User: Which surface of the target does this nanobody cover? The target is an acyl carrier protein from Cystobacterineae.

Target sequence: MNRDALKKTVLDALSTVAPELAPSTLRPDEPLREQLDIDSFDFLQCIVEVDRVLGVSIPEEDYGRLATLDGFVDYLARRLAAPGTQSSLPTQESGR

Starting nanobody: QVQLQESGGGLVQAGGSLRLSCAASGSISESQISGWYRQAPGKEREFVAAIVSEEIKDYADSVKGRFTISRDNAKNTVYLQMNSLKPEDTAVYYCAVRVRRSTITTYWGQGTQVTVSS

Backbone model:
């Protein structure tokens, strides 16, 4: 999955908790919480959405790497490039 | 519709412990997020803790190491174990559950009072 597709995935997840998000106004290198009115409960929702779409389960120790849009996308790119990203889940999940 | 009922609040001395429960009625789909917020008199409601699973939790810095969130899916119940309570923990505690269908909806409980005396 290329970087633009990962960025779209993160923006889609953010839009579920920040309904007035205008992606063109989001500064990708600045903190998301300062640009959007989201709290930790909303942030966890984004993590749940990303996990459902990409199959990337993000552990709590890595949350600090997700503070900006670029950081979030970079993290996902690294996780999907790692050798351990293959799914052992049922076929219907991987076929989505 | 999901209805939430908190219980377990009360008066406790500083250093003491309380366990809050939040029972959910109605249908709850998978991937829901459950959590606790609190509001002290004259202050804005603030995040306390949230849980997606035993592996995915988050806490406000002010409660880390003292509070533990857990969930029993068979009972549709969310718990907040509060240890080493301080007077600044005094607040009305609200349960929140977020459910994803075609849209994401957040349900709130009525609140339960926690009072920590010095």
């Amino acid at each position: 999955m290329n970087r633009d597709a990962l960025k779209k995935t993160v923006l889609d997840a953010l839009s579920t908790v920040a309904p007035e998000l205008a992606p063109s106004t989001l500064r990708p290198d600045e903190p998301l919480r300062e640009q959007l009115d989201i709290d930790s409960f909303d942030f966890l929702q984004c993590i749940v959405e990303v996990d459902r779409v990409l199959g990337v389960s993000i552990p709590e120790e890595d949350y600090g790497r997700l503070a900006t849009l670029d950081g979030f996308v970079d993290y996902l790119a690294r996780r999907l490039a790692a050798p351990g990203t293959q799914s052992s889940l049922p076929t219907q999940e991987s076929g989505r | 519709q999901v209805q939430l009922q908190e219980s377990g609040g009360g008066l406790v001395q500083a250093g003491g412990s309380l366990r809050l429960s939040c029972a959910a009625s109605g249908s709850i789909s998978e991937s829901q997020i459950s959590g606790w917020y609190r509001q002290a008199p004259g202050k804005e409601r603030e995040f306390v803790a949230a849980i997606v699973s035993e592996e995915i939790k988050d806490y406000a810095d002010s409660v880390k190491g003292r509070f533990t969130i857990s969930r029993d899916n068979a009972k549709n119940t969310v718990y907040l174990q509060m240890n080493s309570l301080k007077p600044e923990d005094t607040a009305v505690y609200y349960c929140a559950v977020r459910v994803r269908r075609s849209t994401i909806t957040t349900y709130w409980g009525q609140g339960t009072q926690v009072t920590v005396s010095s």

Advisor: It covers a mostly helical face, where target F41, L44 and V48 form a hydrophobic patch bordered by acidic D39, D42, E49 and E60. All structures and binding effects here are computed predictions, not experimental findings. Numbering runs sequentially along each chain, without an antibody scheme, and replacements are always in the binder.

User: The starting nanobody is our parent sequence. In CDR2, A50 rests on target F41, while I56 and K57 graze target Y63. Do A to F at position 50, I to V at 56 and K to H at 57 compromise binding?

Advisor: Yes, predicted binding falls sharply, and no reliable pose emerges. Phenylalanine may crowd target F41, though the replacements cannot be judged separately.

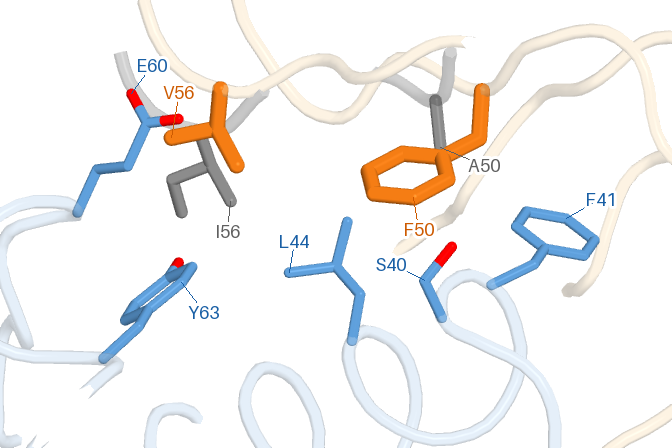
A to F at 50 and I to V at 56 near target F41, L44 and Y63, with old side chains gray, new ones orange and target residues blue. Throughout, dashed lines are the polar contacts of just the one model drawn; the discussion ignores those that don't recur across predictions.

User: Binder E55 in CDR2 has no steady contact, and I104 in CDR3 lies against target T16 and Q45. Could E to V at position 55 with I to L at 104 tighten the hold?

Advisor: Yes, a tighter hold is predicted, and this becomes the parent sequence. L104 keeps both contacts and V55 meets target P59. Binder I56 gains target I47, while D58 and the K57 backbone engage target Y63. Trading a negative charge for a nonpolar contact plausibly suits this acidic target, although either replacement could contribute.

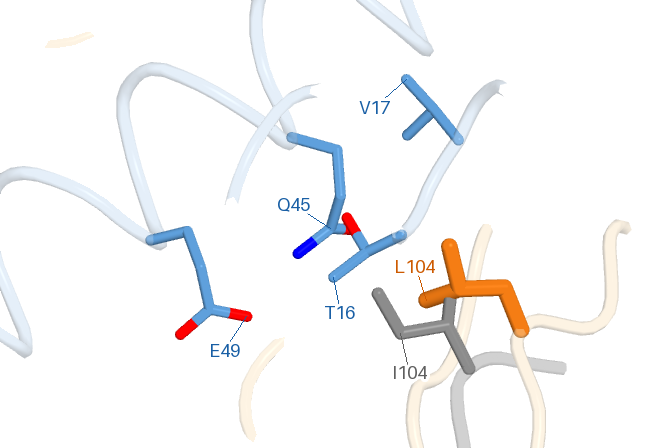
I to L at 104 beside target T16 and Q45.

User: Binder I33 in CDR1 contacts target F41, L44 and Q45. K57 has its backbone bond, and D58 touches target L44 and Y63 near E60. Do I to L at position 33, K to I at 57 and D to G at 58 improve complementarity?

Advisor: Yes, modelled binding improves, and all three enter the parent sequence. L33 and I57 preserve the earlier contacts, while G58 only skims the target. Relieving repulsion from target E60 may help, but that effect is not isolated.

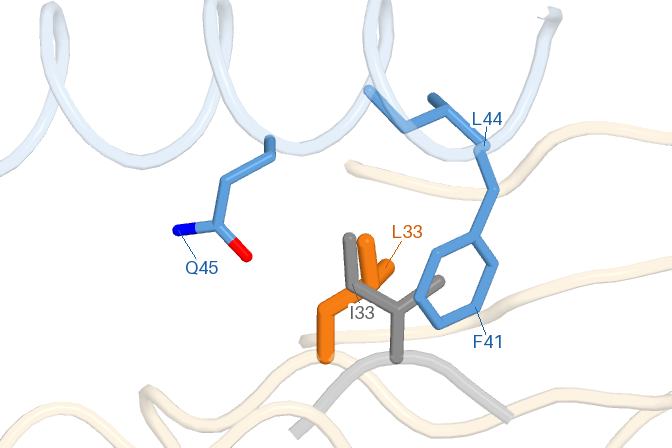
I to L at 33 among target F41, L44 and Q45.

User: Binder S34 grazes target F41, and V55 sits against target S57 and P59. Weaker or stronger with S to M at position 34 and V to R at 55?

Advisor: Weaker, by prediction. M34 adds little contact, and R55 hydrogen-bonds to target S57 but leaves P59. That nonpolar contact may be worth more than the new bond.

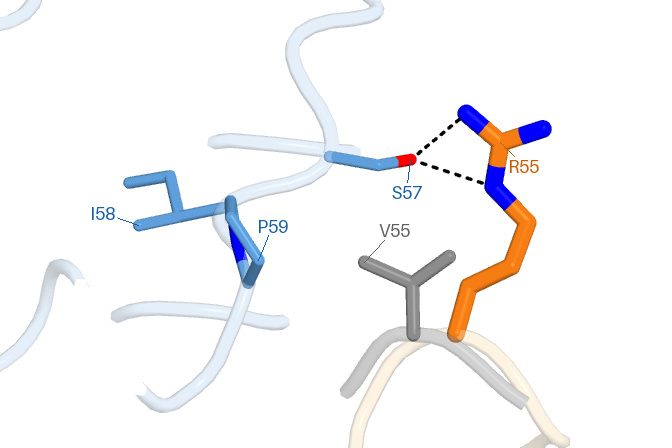
V to R at 55 beside target S57 and P59.

User: Binder I57 bonds to target Y63 through its backbone, G58 skims target L44, and R100 in CDR3 forms a salt bridge with target E49. What do I to T at position 57, G to S at 58 and R to N at 100 do?

Advisor: They greatly weaken predicted binding, leaving no dependable pose. Neutral asparagine cannot form the salt bridge, which may be part of the cause.

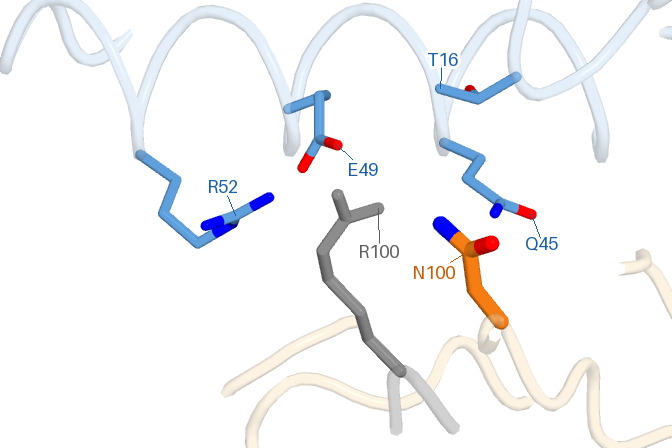
R to N at 100 near target E49 and R52.

User: Binder S53 in CDR2 makes no lasting contact. Does S to T at position 53 compromise binding?

Advisor: No, it roughly matches the parent sequence in the model and is not kept. Threonine also stays clear of the target, so its extra methyl probably matters little.

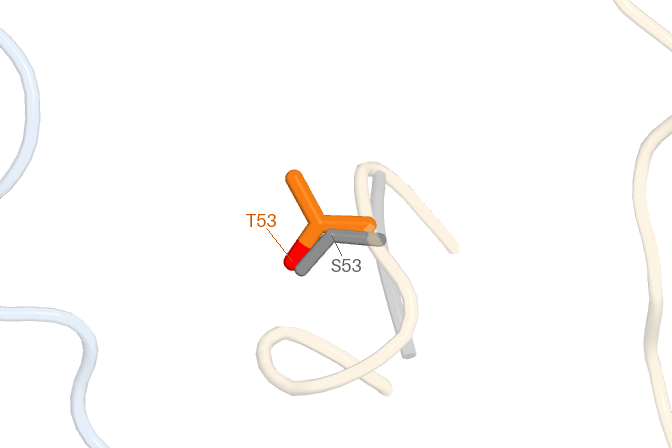
S to T at 53, with no target residue close enough to draw.

User: Binder R100 pairs with target E49, and L104 touches target T16 and Q45. Could R to K at position 100 and L to R at 104 give a tighter hold?

Advisor: No, a looser hold is expected. K100 loses the salt bridge. R104 forms one with target D42 and bonds to the backbone of target V17 and D37, but binder Y37 loses its hydrogen bond to target D39. The new polar contacts apparently fail to repay the losses.

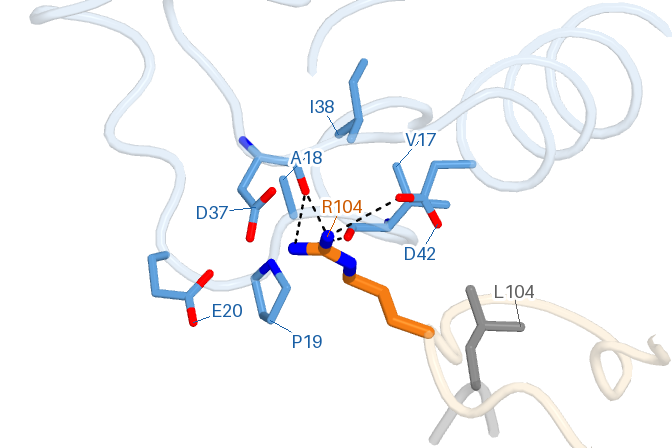
L to R at 104 near target V17, D37 and D42, with the old binder laid onto the new pose.

User: Binder L33 covers target F41, L44 and Q45, and L104 meets target T16 and Q45. Do L to V at position 33 and L to D at 104 improve complementarity?

Advisor: No, computed binding is far worse, without a credible pose. Valine may underfill the patch, and aspartate may be repelled by this acidic face.

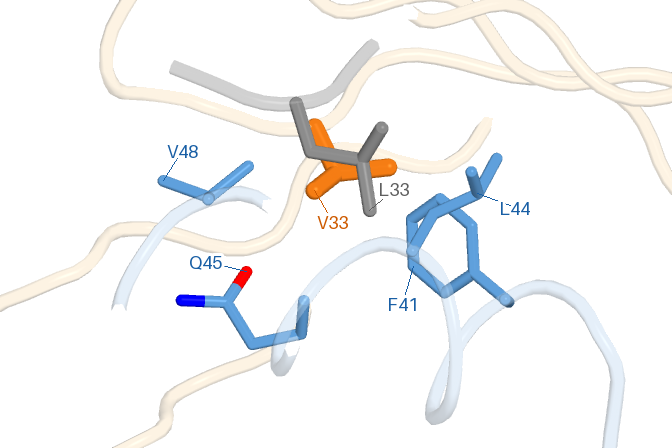
L to V at 33 near target F41, L44 and Q45.

User: Binder S31 in CDR1 just brushes target V48. Weaker or stronger with S to G at position 31?

Advisor: Neither, in the prediction, so the parent sequence stays. Glycine brushes the same residue, suggesting that the serine hydroxyl contributes little.

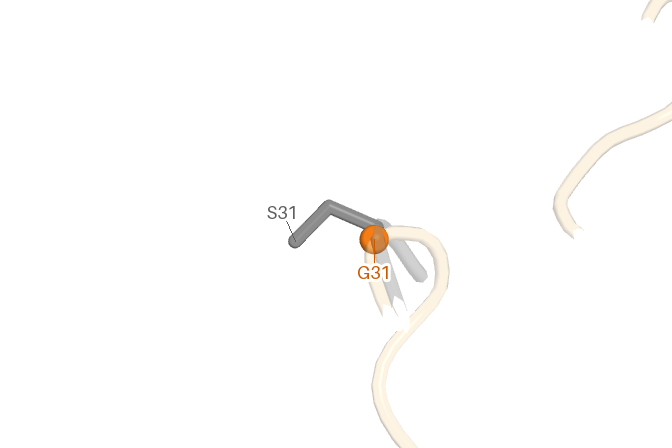
S to G at 31, with no target residue near enough to show.

User: Binder S34 grazes target F41, A50 rests on it, and the Y59 backbone in CDR2 bonds to target E60. What do S to Y at position 34, A to H at 50 and Y to R at 59 do?

Advisor: They weaken modelled binding severely, and the pose is uncertain. Both designs with a ring at 50 fare badly, which suggests crowding, though each includes other replacements.

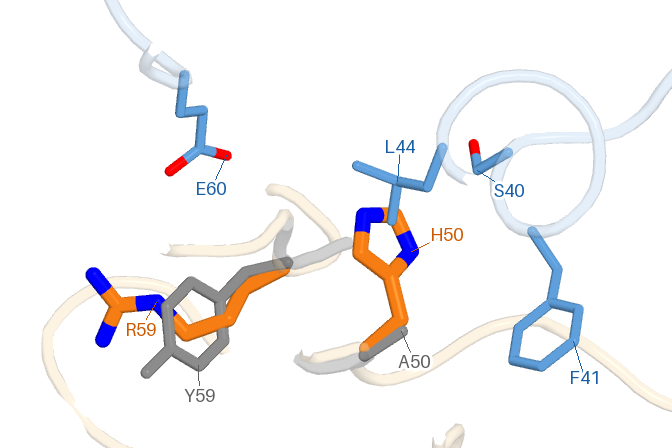
A to H at 50 and Y to R at 59 near target F41 and E60, overlaid on the earlier pose.

User: Return to binder L33, on target F41 and L44, and L104, on target T16 and Q45. Do L to K at position 33 and L to A at 104 compromise binding?

Advisor: Yes, heavily, according to the prediction, with no trustworthy pose. Lysine would bring charge to the hydrophobic patch, and alanine would offer less packing surface. Either could be responsible.

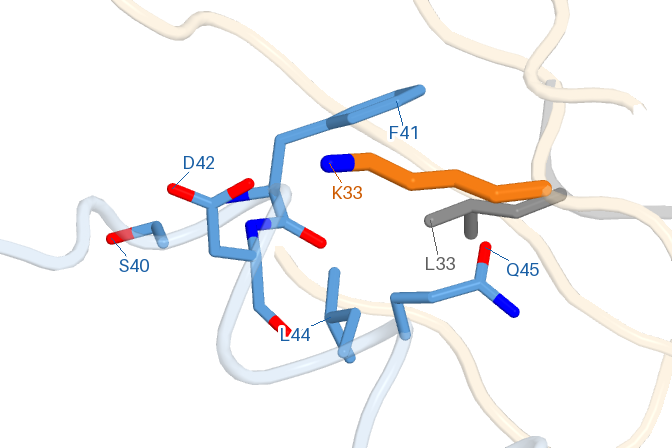
L to K at 33 near target F41 and L44, overlaid on the earlier pose.

User: Binder I56 contacts target I47 and D51, G58 skims target L44, and Y59 bonds to target E60. Could I to A at position 56, G to K at 58 and Y to W at 59 tighten the hold?

Advisor: No, the predicted hold is much looser, and the binder has no clear placement. Lost packing at 56 or added bulk at 58 and 59 could explain it.

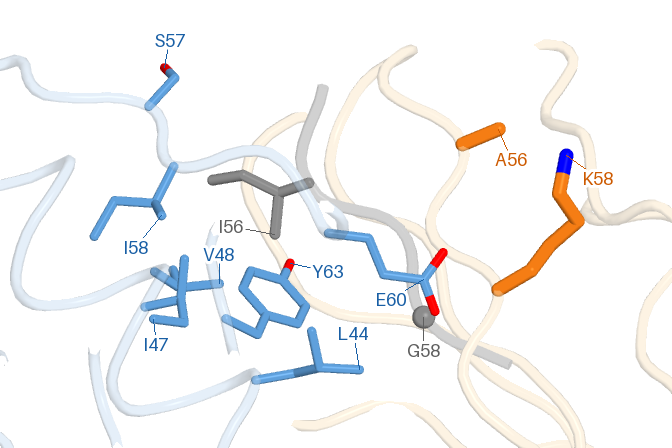
I to A at 56 and G to K at 58 near target L44, I47 and E60, overlaid on the earlier pose.

User: Binder G35 lightly touches target F41, as G58 does target L44 and E60. Do G to L at position 35 and G to A at 58 improve complementarity?

Advisor: No, expected binding worsens greatly, with no convincing pose. Leucine may take space that target F41 needs. Position 58 accommodates aspartate in the starting design, so size alone is a weak explanation there.

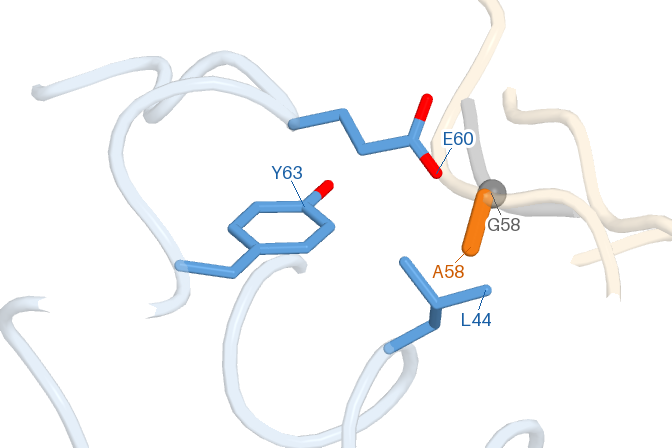
G to A at 58 near target L44 and E60, overlaid on the earlier pose.

User: Binder I56 lies on target I47 and D51. R98 in CDR3 touches target F41 and Q45 and forms a salt bridge with D42. Weaker or stronger with I to F at position 56 and R to Y at 98?

Advisor: Much weaker in the model, with the pose unresolved. Tyrosine cannot replace the charge pairing, and phenylalanine may fit poorly at 56.

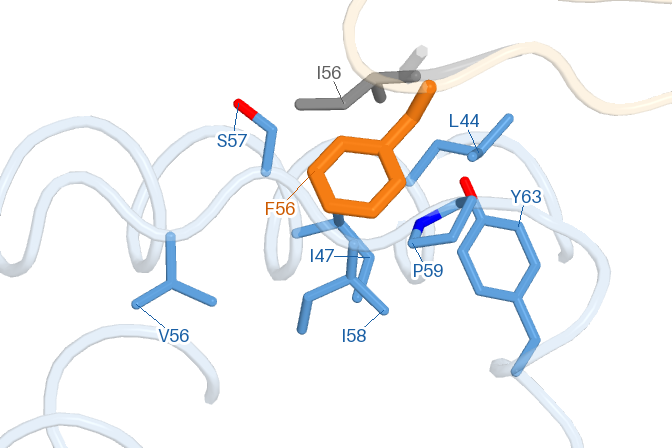
I to F at 56 near target L44 and I47, overlaid on the earlier pose.

User: Binder V55 meets target S57 and P59, and the I57 backbone bonds to target Y63. What do V to P at position 55 and I to T at 57 do?

Advisor: They weaken predicted binding. P55 has no steady contact, T57 loses the bond, and binder I56 leaves target I47. Proline may reshape the loop, though threonine could share the blame.

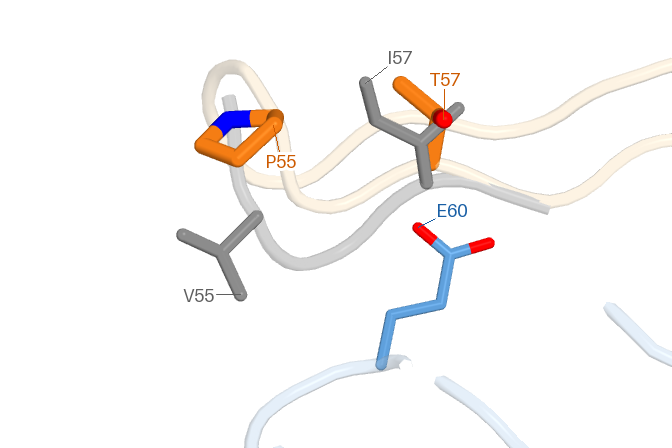
V to P at 55 and I to T at 57 near target E60, with the old binder laid onto the new pose.

User: Binder Y59 bonds to target E60 through its backbone. Does Y to G at position 59 compromise binding?

Advisor: Yes, the computed loss is large. The bond survives, and the binder S31 backbone gains one to target R52, but binder F47 leaves target F41 and V55 leaves target S57 and P59. The tyrosine probably supports the shape of the binding surface.

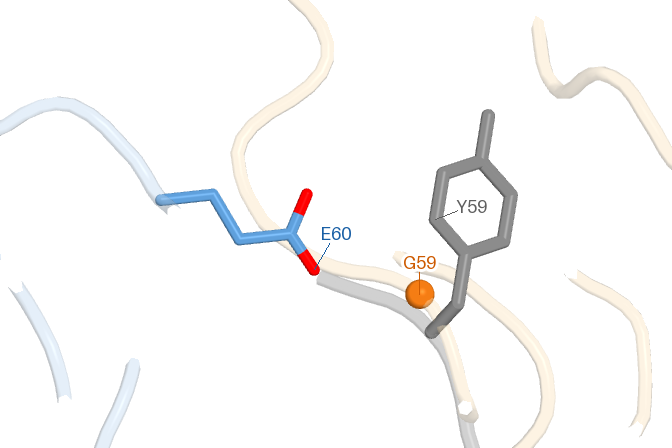
Y to G at 59 beside target E60.

User: Binder V52 in CDR2 presses against target V48. Could V to A at position 52 give a tighter hold?

Advisor: Yes, a much tighter hold is predicted, and this becomes the parent sequence. A52 only grazes target V48, so added contact there is not the reason. The smaller side chain may let its neighbours settle more closely.

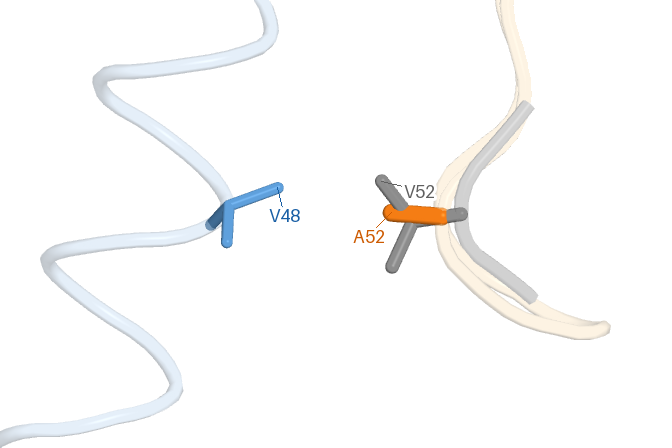
V to A at 52 beside target V48.

User: Binder I57 now only brushes target L44, E60 and Y63. Does I to V at position 57 improve complementarity?

Advisor: No, modelled binding is essentially unchanged, and isoleucine stays. Valine makes the same faint contacts, so the missing methyl seems unimportant.

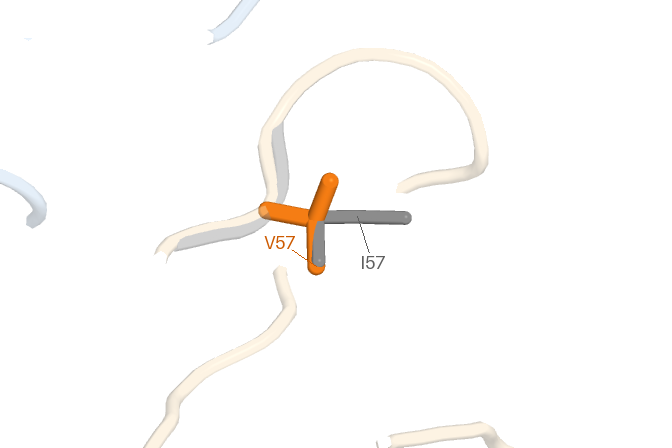
I to V at 57, with no target residue close enough to draw.

User: Binder L33 still covers target F41, L44 and Q45. Weaker or stronger with L to Y at position 33?

Advisor: Far weaker, by prediction. Y33 keeps those contacts, reaches target V48 and hydrogen-bonds to the backbone of target F41. The contacts do not explain the loss, though the larger ring may strain the fit.

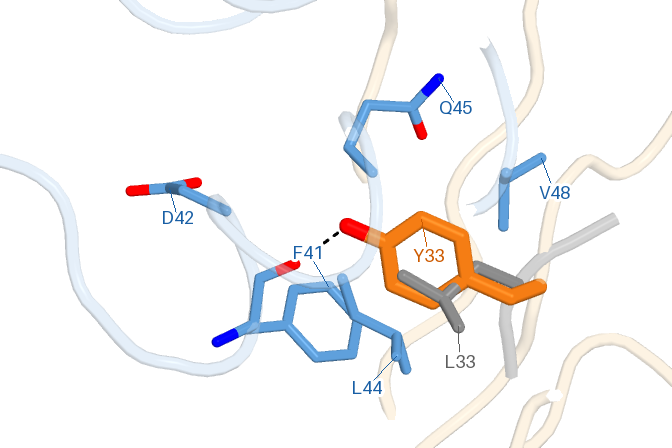
L to Y at 33 among target F41, L44, Q45 and V48.

User: Which design is best overall, and what does this target want?

Advisor: The best carries L33, A52, V55, I57, G58 and L104. It has a confidently modelled interface and is predicted to bind far better than the start.

Final sequence: QVQLQESGGGLVQAGGSLRLSCAASGSISESQLSGWYRQAPGKEREFVAAIASEVIIGYADSVKGRFTISRDNAKNTVYLQMNSLKPEDTAVYYCAVRVRRSTLTTYWGQGTQVTVSS

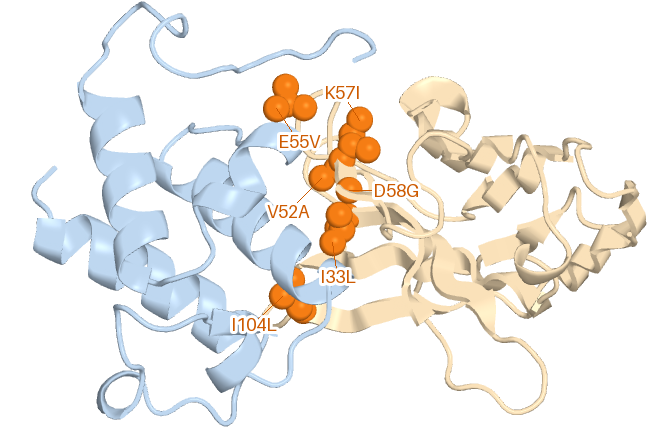
The whole final complex, with the target pale blue, the binder pale orange and side chains differing from the start as orange spheres.

The predictions favor enclosing target F41 with binder L33, A50, A96 and framework Y37 and F47. They favor medium aliphatic side chains at binder 33, 55, 56 and 104, small alanine at 52, and tyrosine at 59. Around the rim, binder R98, R100 and K64 pair with target D42, E49 and E60, respectively, and binder Y37 bonds to target D39. Binder positions 31, 53 and 57 tolerate the modest replacements tried alone.

The clearest things to avoid are tyrosine at 33 and glycine at 59. Designs with several replacements also caution against bulk at 35 or 50, charge at 33, 55 or 104, and loss of either interface arginine.